# Substitutions in a nanobody against a RelE/ParE family toxin

The target was a type II toxin-antitoxin system RelE/ParE family toxin from Bacillota.

Target sequence: MGYKVESTRLAGQDLDEILNYMVKELGSPSAAVDFVDEVDSCYARLAEMPEMYEPCRDIRLKALGYRRAVIKNYVMIYKVVQSISTVFILRFFYGGRDYEKLL

Starting nanobody, numbered sequentially along the chain: DVQLVESGGGLVQAGGSLRLSCAASGFYLFLYNMYWGRQAPGKGREWVSGIRGGDGSTAYASSVKGRFTISRDNAKNTLYLQMNNLKPEDTALYYCARDGGGRSDSELLYWGQGTQVTVSS

Predicted complex (target, then binder):
Amino acid sequence: MGYKVESTRLAGQDLDEILNYMVKELGSPSAAVDFVDEVDSCYARLAEMPEMYEPCRDIRLKALGYRRAVIKNYVMIYKVVQSISTVFILRFFYGGRDYEKLL
Amino acid sequence: DVQLVESGGGLVQAGGSLRLSCAASGFYLFLYNMYWGRQAPGKGREWVSGIRGGDGSTAYASSVKGRFTISRDNAKNTLYLQMNNLKPEDTALYYCARDGGGRSDSELLYWGQGTQVTVSS
């Protein structure tokens, strides 16, 4: 029916750090809950429409098949592997970072 | 560092009660799906109960429904399992576990070392 959505170890660690930041540094448990809800919704849509979001604009990352979705002030980087019907969630970055150097 | 430390196990007679605790550190427990599982000697792991991140909705295995209650105290970052009307079949090593957040599951699932519950007849 749909694609599997599978998070990498690094993506999971990125998400943990973002959530801890929202609760501890921003003092906003509600922002953290809202963010997790948005991430879950994004995963559900990717399971149904894996190419819903745009390819990365950087030429090297686009050639690697990397795509990006904006979730609040963060960017989620993912890749679709059609042969196994799987979306791999690769990383989460703060949207203001020059994250292309980190990929 | 993600850590889960279980406590509260022990030896109890059938019909008795125990409350298990799972102290969490390195993350805020209320944001994640949290679970209790158990493993009897020589048997596979059995899912016992879960509590959903955010709204806190709960679910139970049929074998424990009506006898066990999962809960959490977000201020103490601690998960609980209240076990009533214990039976010898409940004898097992009980452990808590954390989902990976969102749909990230098996590679990011963390669990503690467990606490032993032994129910004598």
């Amino acid at each position: 029916m749909g694609y599997k959505v599978e998070s990498t170890r690094l993506a999971g660690q990125d998400l943990d750090e973002i959530l801890n930041y929202m609760v501890k540094e921003l003092g906003s448990p509600s922002a953290a809950v809202d963010f997790v809800d948005e991430v879950d919704s994004c995963y559900a849509r990717l399971a149904e429409m894996p190419e819903m979001y745009e390819p990365c604009r950087d030429i090297r990352l686009k050639a690697l098949g990397y795509r990006r979705a904006v979730i609040k002030n963060y960017v989620m980087i993912y890749k679709v592997v059609q042969s196994i019907s799987t979306v791999f969630i690769l990383r989460f970055f703060y949207g203001g970072r020059d994250y292309e150097k980190l990929l | 560092d993600v850590q889960l430390v279980e406590s509260g196990g022990g030896l109890v007679q059938a019909g008795g009660s125990l409350r298990l605790s799972c102290a969490a550190s390195g993350f805020y427990l209320f944001l994640y799906n949290m679970y209790w599982g158990r493993q009897a000697p020589g048997k596979g792991r059995e899912w016992v109960s879960g509590i959903r991140g955010g709204d806190g909705s709960t679910a139970y295995a049929s074998s424990v429904k009506g006898r066990f209650t999962i809960s959490r105290d977000n201020a103490k970052n601690t998960l609980y399992l209240q076990m009533n009307n214990l039976k010898p079949e409940d004898t097992a090593l009980y452990y808590c576990a954390r989902d990976g957040g969102g749909r990230s599951d098996s590679e990011l699932l963390y669990w503690g070392q467990g606490t032993q519950v032994t129910v004598s007849s």

All structures and effects on binding were computed, and none was measured in an experiment.

Step 1. G101D, when placed in the starting design, shifted predicted binding unfavorably. The binder's Gly101, in CDR3, had only grazed target Leu15, and with aspartate there, no reliable bound arrangement emerged. A charged group is costly to bury beside a leucine, and glycine also permits backbone angles that aspartate adopts less readily, so either could have been the cause. The starting design remained the current lead.

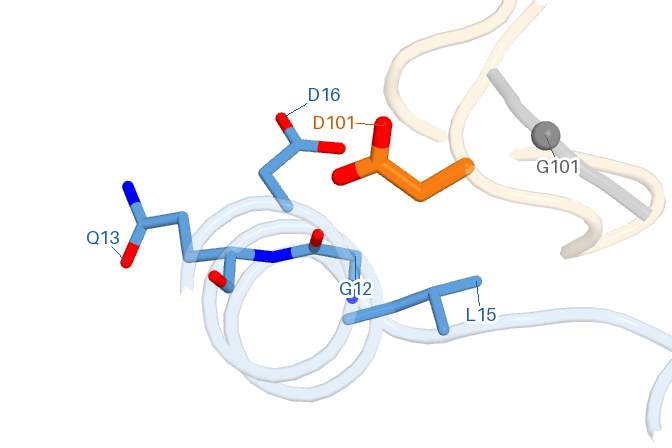
G101D overlaid on the earlier pose, with the old residue in gray, the new one in orange, and target Gly12, Gln13, Leu15 and Asp16 in blue. These views use one predicted model apiece and draw its polar contacts as dashes; the text follows the consensus of the predictions, so the two can differ.

Step 2. When G102P was modeled, it came out ahead of the current lead. Gly102 in CDR3 had made only glancing contact with target Asp40 and Tyr43, whereas proline rested against Leu15 and Val36 on the target's helices. Its ring probably supplied the nonpolar surface those side chains needed, and may also have stiffened the loop in a useful shape. G102P was carried forward.

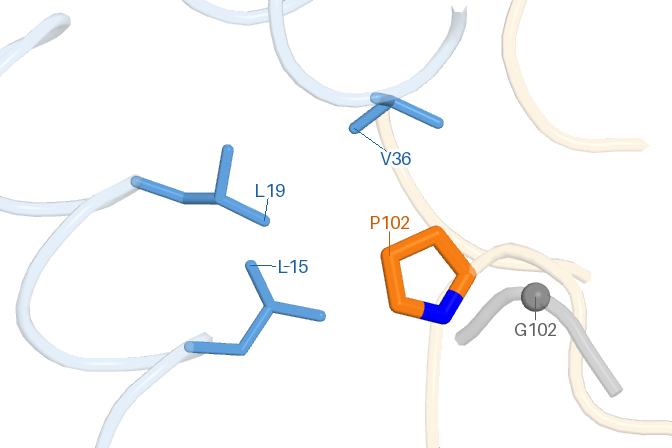
G102P, with the old binder overlaid on the new pose, beside target Leu15, Leu19 and Val36.

Step 3. Put simply, R103K was predicted to make the binder stick far less tightly. Arg103 in CDR3 had lain against target Asp40 and formed a salt bridge with it, while the lysine variant could not be placed with confidence. Since lysine is also positive, charge alone seemed insufficient. Arginine's longer reach and flat guanidinium group, which donates hydrogen bonds in several directions, probably mattered too.

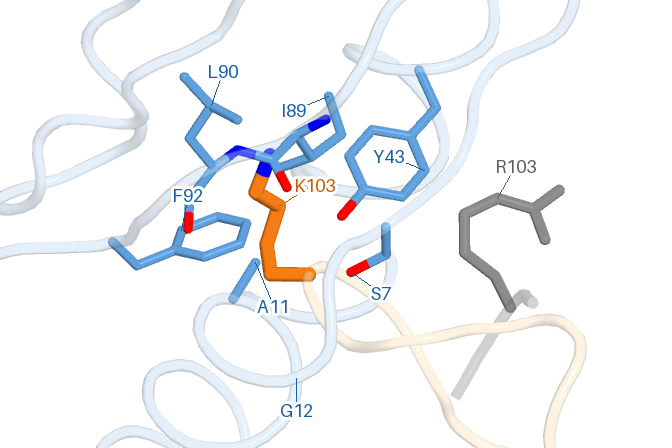
R103K overlaid on the earlier pose, with target residues including Ser7, Gly12 and Tyr43.

Step 4. Taken together, Y28S, P102L and R103V appeared to disfavor predicted binding strongly. In the current lead, Tyr28 in CDR1 lay against target Asn20 and Val23, Pro102 covered target Leu15 and Val36, and Arg103 paired with target Asp40. The variant gave no dependable complex. It had lost an aromatic ring, a backbone restraint and a positive charge at once, so no single substitution could be blamed.

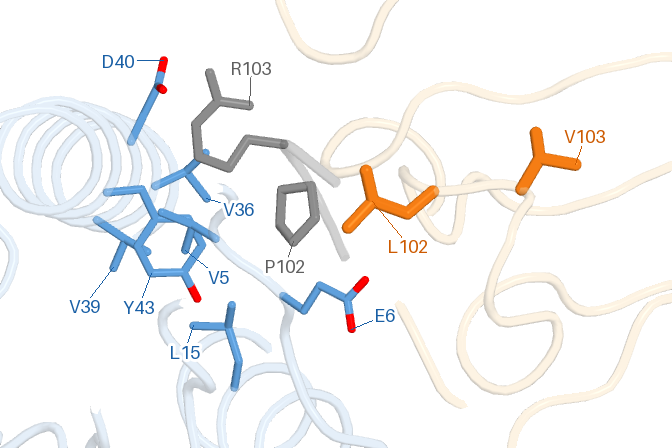
P102L and R103V overlaid on the earlier pose, with target residues including Leu15, Val36, Asp40 and Tyr43.

Step 5. With R98E, the binder was expected to bind far worse than the current lead. Arg98, at the base of CDR3, had formed a salt bridge with target Asp16, and the glutamate variant had no well-defined position on the target. Reversing the charge likely turned an attraction into a repulsion between carboxylates. Arg98 was kept.

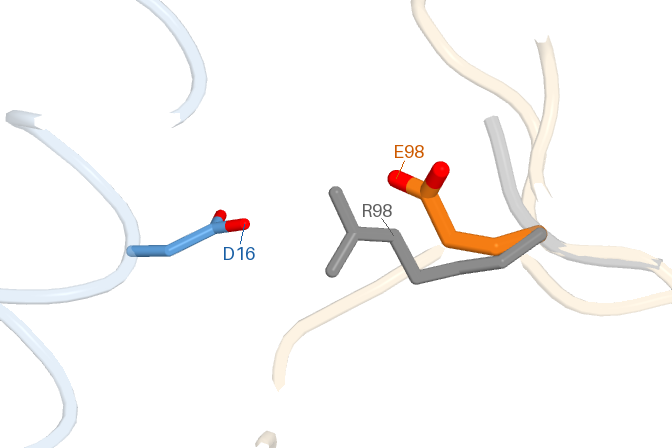
R98E overlaid on the earlier pose, beside target Asp16.

Step 6. F27L, Y28F and R98E, when placed in the current lead, shifted computed binding sharply for the worse. The binder's Phe27 had brushed target Asn20, its Tyr28 had covered target Asn20 and Val23, and its Arg98 had paired with target Asp16. The new contacts were too uncertain to read. Because R98E alone had already produced a large drop, this step said little about either CDR1 substitution.

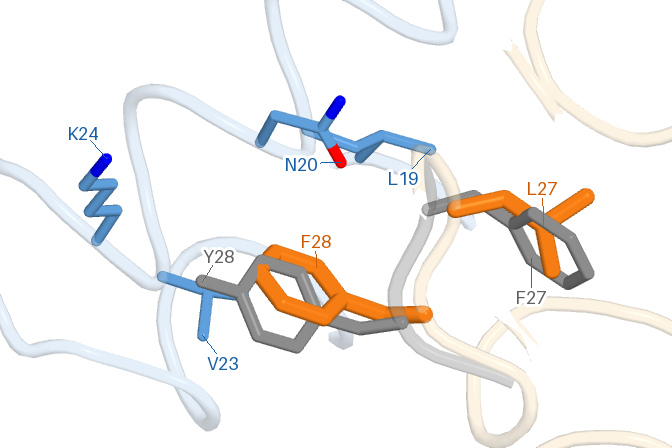
Y28F and F27L overlaid on the earlier pose, near target Leu19, Asn20, Val23 and Lys24.

Step 7. When F27K, Y32M and R103S were modeled together, they came out far behind the current lead, without a trustworthy binding geometry. On the binder, methionine lacked the hydroxyl of Tyr32, which had hydrogen-bonded to target Asp16, and serine could not replace the salt bridge from Arg103 to target Asp40. Lysine added charge where Phe27 had skimmed target Asn20. Losing partners for both aspartates was a plausible cause, though the effects could not be separated.

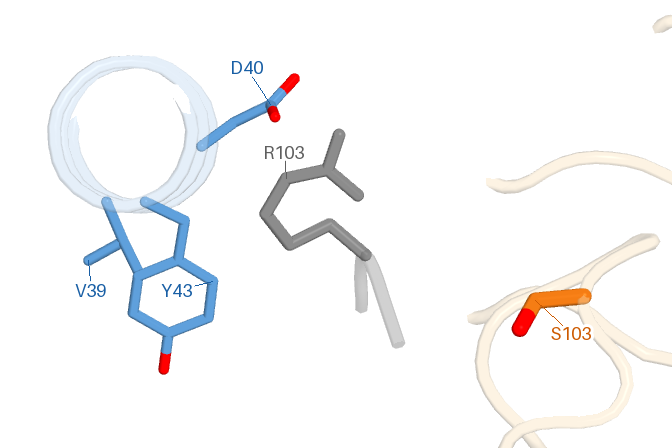
R103S overlaid on the earlier pose, near target Val39, Asp40 and Tyr43.

Step 8. Taken on its own, G100L appeared to favor predicted binding. Gly100 in CDR3 had scarcely reached target Gly12, but leucine extended to target Ser7 and Arg9, where a strand leads into a helix. Both are polar residues, yet their carbon atoms, especially along the arginine's stem, offer a surface for packing. Leucine probably filled space that glycine had left empty. G100L joined G102P in the current lead.

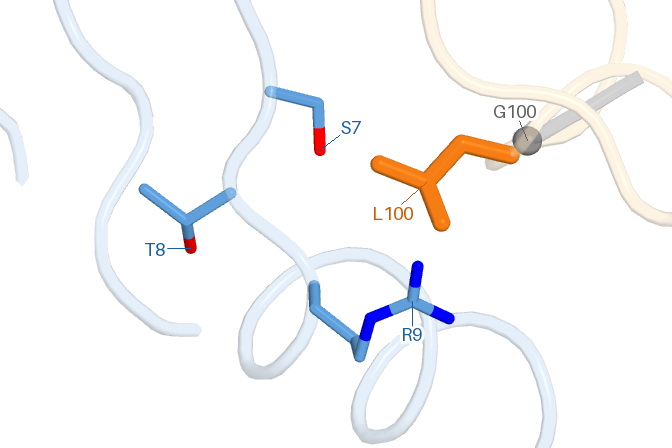
G100L beside target Ser7, Thr8 and Arg9.

Step 9. Put simply, F30R was predicted to loosen the binder's hold greatly. Phe30 in CDR1 had sat on target Pro29 and Val33, and no convincing complex was found with arginine in its place. These target side chains are nonpolar and offer a charged group nothing in return for shedding its water, which likely explained the loss.

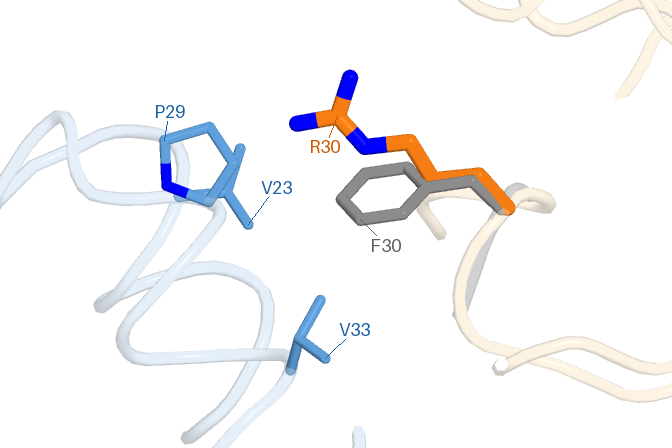
F30R overlaid on the earlier pose, near target Val23, Pro29 and Val33.

Step 10. With Y28H, the binder was expected to bind worse than the current lead. Histidine still lay against target Asn20 and Val23, as tyrosine had, but the binder's nearby Phe30 lost its contact with target Val33. The smaller, more polar ring may have seated CDR1 less well. A substitution could therefore keep its own partners while disturbing a neighbor's.

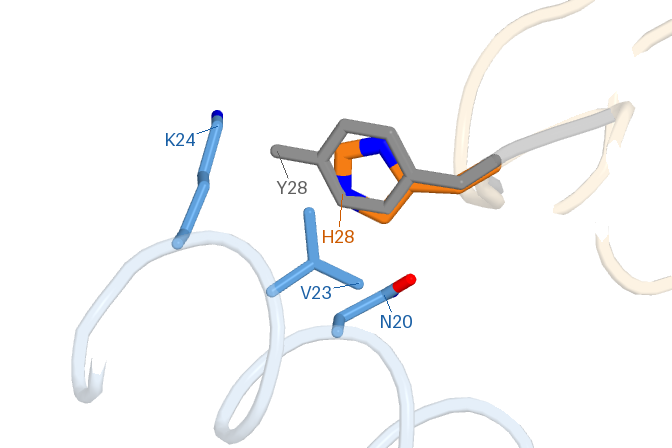
Y28H beside target Asn20, Val23 and Lys24.

Step 11. F27V, when placed in the current lead, shifted predicted binding very unfavorably. Phe27 in CDR1 had hardly touched target Asn20, whereas valine pressed against target Asp16 and the binder moved on the target. The binder's Tyr32 gained contact with target Leu19, but its Leu100 left target Arg9 and its Pro102 left target Leu15 and Leu19. Phe27 may have supported the shape of CDR1 from within, and so helped position CDR3, despite making little direct contact.

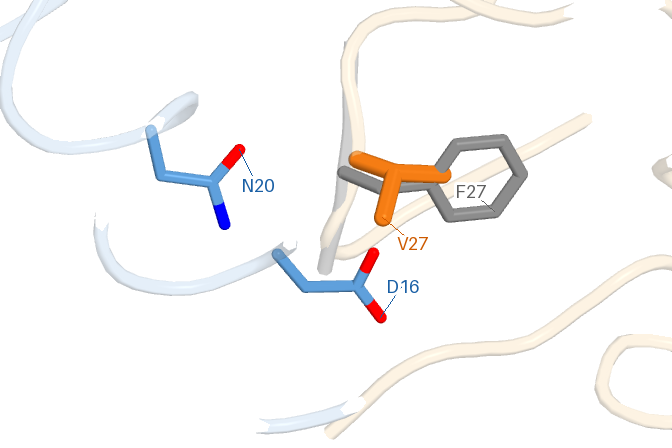
F27V beside target Asp16 and Asn20.

Step 12. When F30L was modeled, it came out far behind the current lead. Leucine made no lasting contact with the target where the binder's Phe30 had covered target Pro29 and Val33. New packing between binder Tyr32 and target Asp16 did not make up for this. Together with F30R, the result suggested that the patch needed the reach and flat face of a ring as well as nonpolar character.

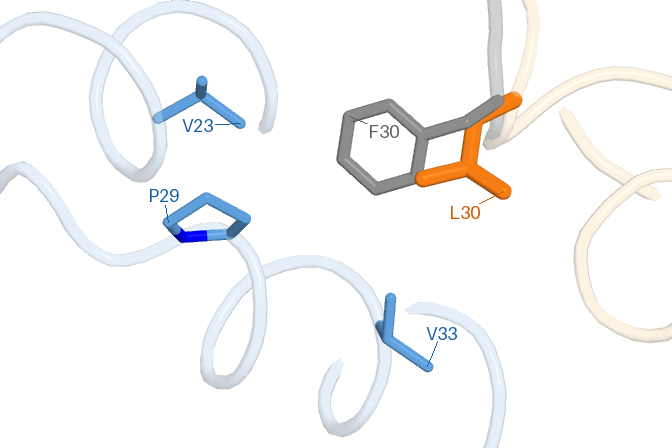
F30L near target Val23, Pro29 and Val33.

Step 13. Put simply, Y110L made the binder stick less tightly in the prediction. Tyr110, at the end of CDR3, had lightly touched target Arg9 and Gln13, and leucine kept no consistent contact. Such faint contacts did not fully explain the decline, although the ring might also have helped support the loop. Tyr110 stayed.

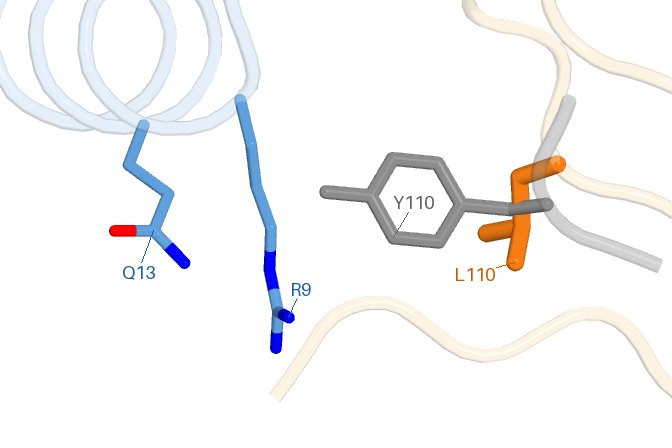
Y110L near target Arg9 and Gln13.

Step 14. Taken as a group, Y32S, R103Y and Y110D appeared to disfavor computed binding heavily, and left the binder's placement unresolved. In the current lead, Arg103 now lay along target Val36 and Asp40 and formed salt bridges with target Asp37 and Asp40. Binder Tyr32 hydrogen-bonded to target Asp16, while binder Tyr110 grazed target Arg9 and Gln13. Removing a positive charge and adding a negative one probably suited this aspartate-rich face poorly, but the share of each substitution was unknown.

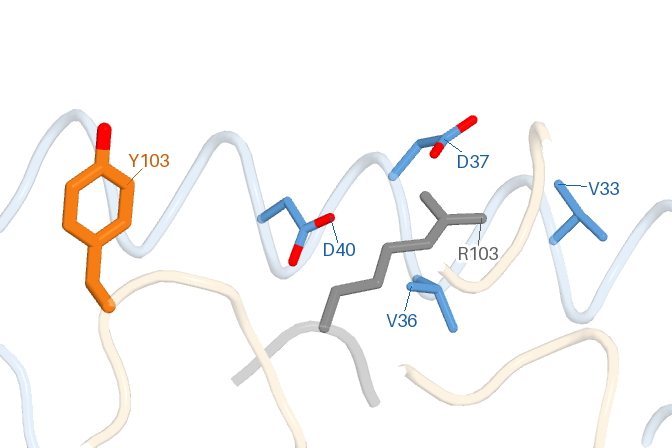
R103Y overlaid on the earlier pose, near target Val33, Val36, Asp37 and Asp40.

Step 15. With Y28L, the binder was expected to bind far worse. Tyrosine had covered target Asn20 and Val23, whereas leucine met target Val23 and Pro29, and the binder settled differently. Its Gly26 lost a backbone hydrogen bond to target Asn20, its Phe30 left target Pro29, and its Leu31 left target Leu19. New contacts from binder Leu100 to target Gln13 and from binder Pro102 to target Asp16 did not compensate. A branched side chain seemed unable to keep CDR1 aligned as a flat ring had.

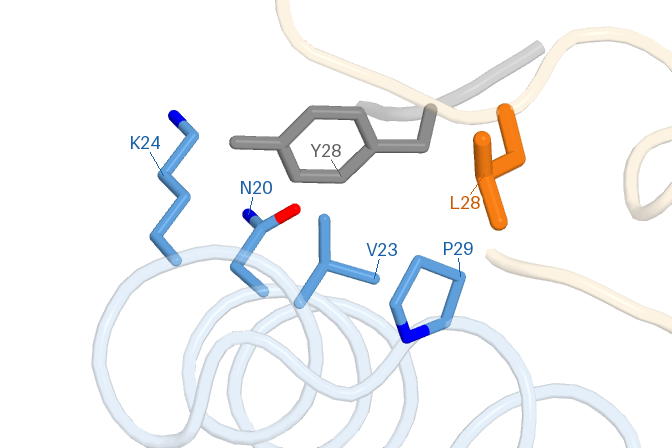
Y28L beside target Asn20, Val23, Lys24 and Pro29.

Step 16. G26H, when placed in the current lead, left predicted binding about where it was. At this CDR1 position, glycine and histidine made the same backbone hydrogen bond to target Asn20. That bond needed no particular side chain, and the added ring apparently found nothing to engage. The substitution was not carried forward.

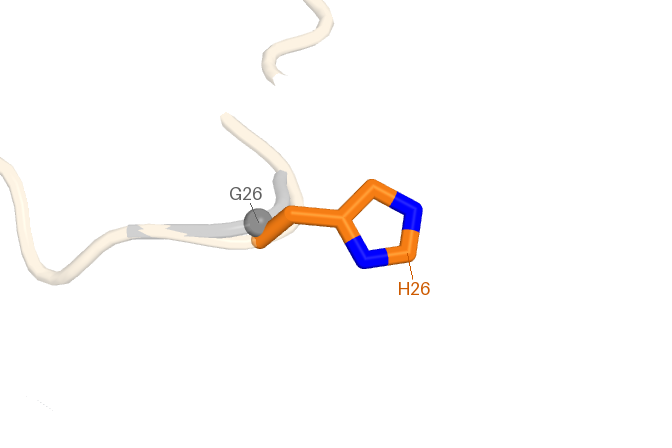
G26H, with no target residue close enough to be drawn.

Step 17. When Y28G was modeled, it came out far behind the current lead. Glycine removed the whole side chain that had rested on target Asn20 and Val23, and no credible bound structure remained. The lost packing, perhaps with a more flexible CDR1, was the likely cause. This agreed with the earlier single substitutions here, of which the ring-bearing histidine had cost less than leucine.

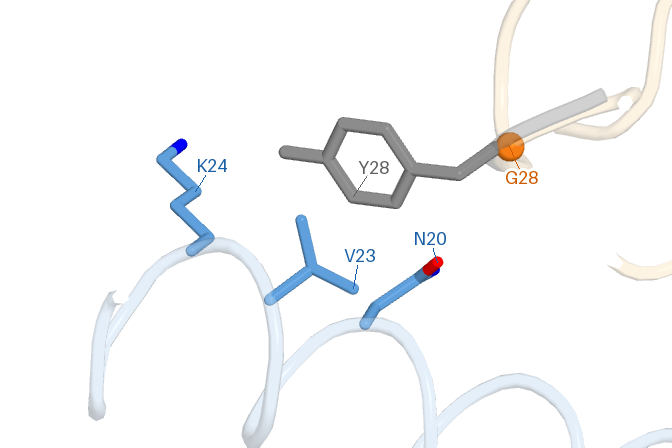
Y28G overlaid on the earlier pose, near target Asn20, Val23 and Lys24.

Step 18. Taken together, Y28F, D99P and S104L appeared to favor predicted binding. The binder's Phe28 kept tyrosine's contacts with target Asn20 and Val23 and added target Lys24. In CDR3, neither Asp99 nor Pro99 held any steady contact, so any effect there was probably indirect. Binder Ser104 had only skimmed target Ser7, whereas leucine nestled against the target's strand at Val5, Glu6 and Ser7 and against its Tyr43. Binder Arg103 stopped packing on target Asp40. The broader packing plausibly drove the gain, but no substitution could be credited alone. All three were kept.

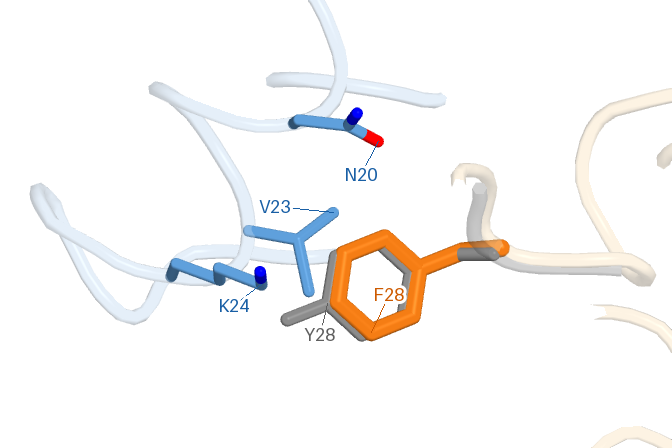
Y28F beside target Asn20, Val23 and Lys24.

The best design of the series came from step 18. It carried Y28F, D99P, G100L, G102P and S104L, had a confidently modeled interface, and was predicted to bind far better than the starting nanobody.

Final sequence: DVQLVESGGGLVQAGGSLRLSCAASGFFLFLYNMYWGRQAPGKGREWVSGIRGGDGSTAYASSVKGRFTISRDNAKNTLYLQMNNLKPEDTALYYCARPLGPRLDSELLYWGQGTQVTVSS

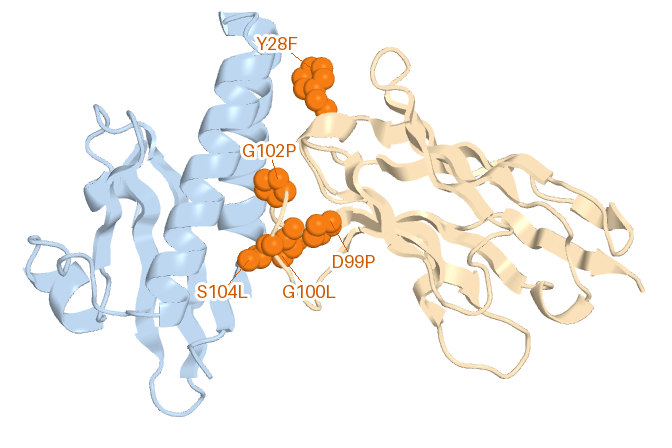
The whole final complex, with the target in pale blue, the binder in pale orange, and side chains that differ from the start as orange spheres.

In CDR1, the predictions favored aromatic rings against the target's helices. Binder position 28 did best with phenylalanine or tyrosine over target Asn20 and Val23, and position 30 with phenylalanine over target Pro29 and Val33. Phenylalanine was also preferred at position 27, perhaps as internal support. Binder Leu31, which was never varied, covered target Leu19, Ala32 and Val33. Position 26 bonded through its backbone and tolerated histidine.

The target's acidic residues were best met by arginines and hydrogen-bond donors. In the final model, binder Arg98 and Tyr32 engaged target Asp16, binder Arg103 paired with target Asp37 while lying on target Val36, and binder Ser106 hydrogen-bonded to target Glu6. Around these, the predictions favored nonpolar side chains in CDR3: Leu100 against target Ser7 and Arg9, Pro102 against target Leu15 and Val36, and, as part of a combined change, Leu104 against the target's strand and Tyr43.

The predictions argued against acidic residues at binder positions 98 and 101, against replacing Arg103 even with lysine, and against trading the rings at positions 27, 28, 30 and 110 for smaller aliphatic side chains. Overall, they favored filling loosely packed parts of CDR3 while preserving the aromatic and charged contacts that seemed to hold the binder in place.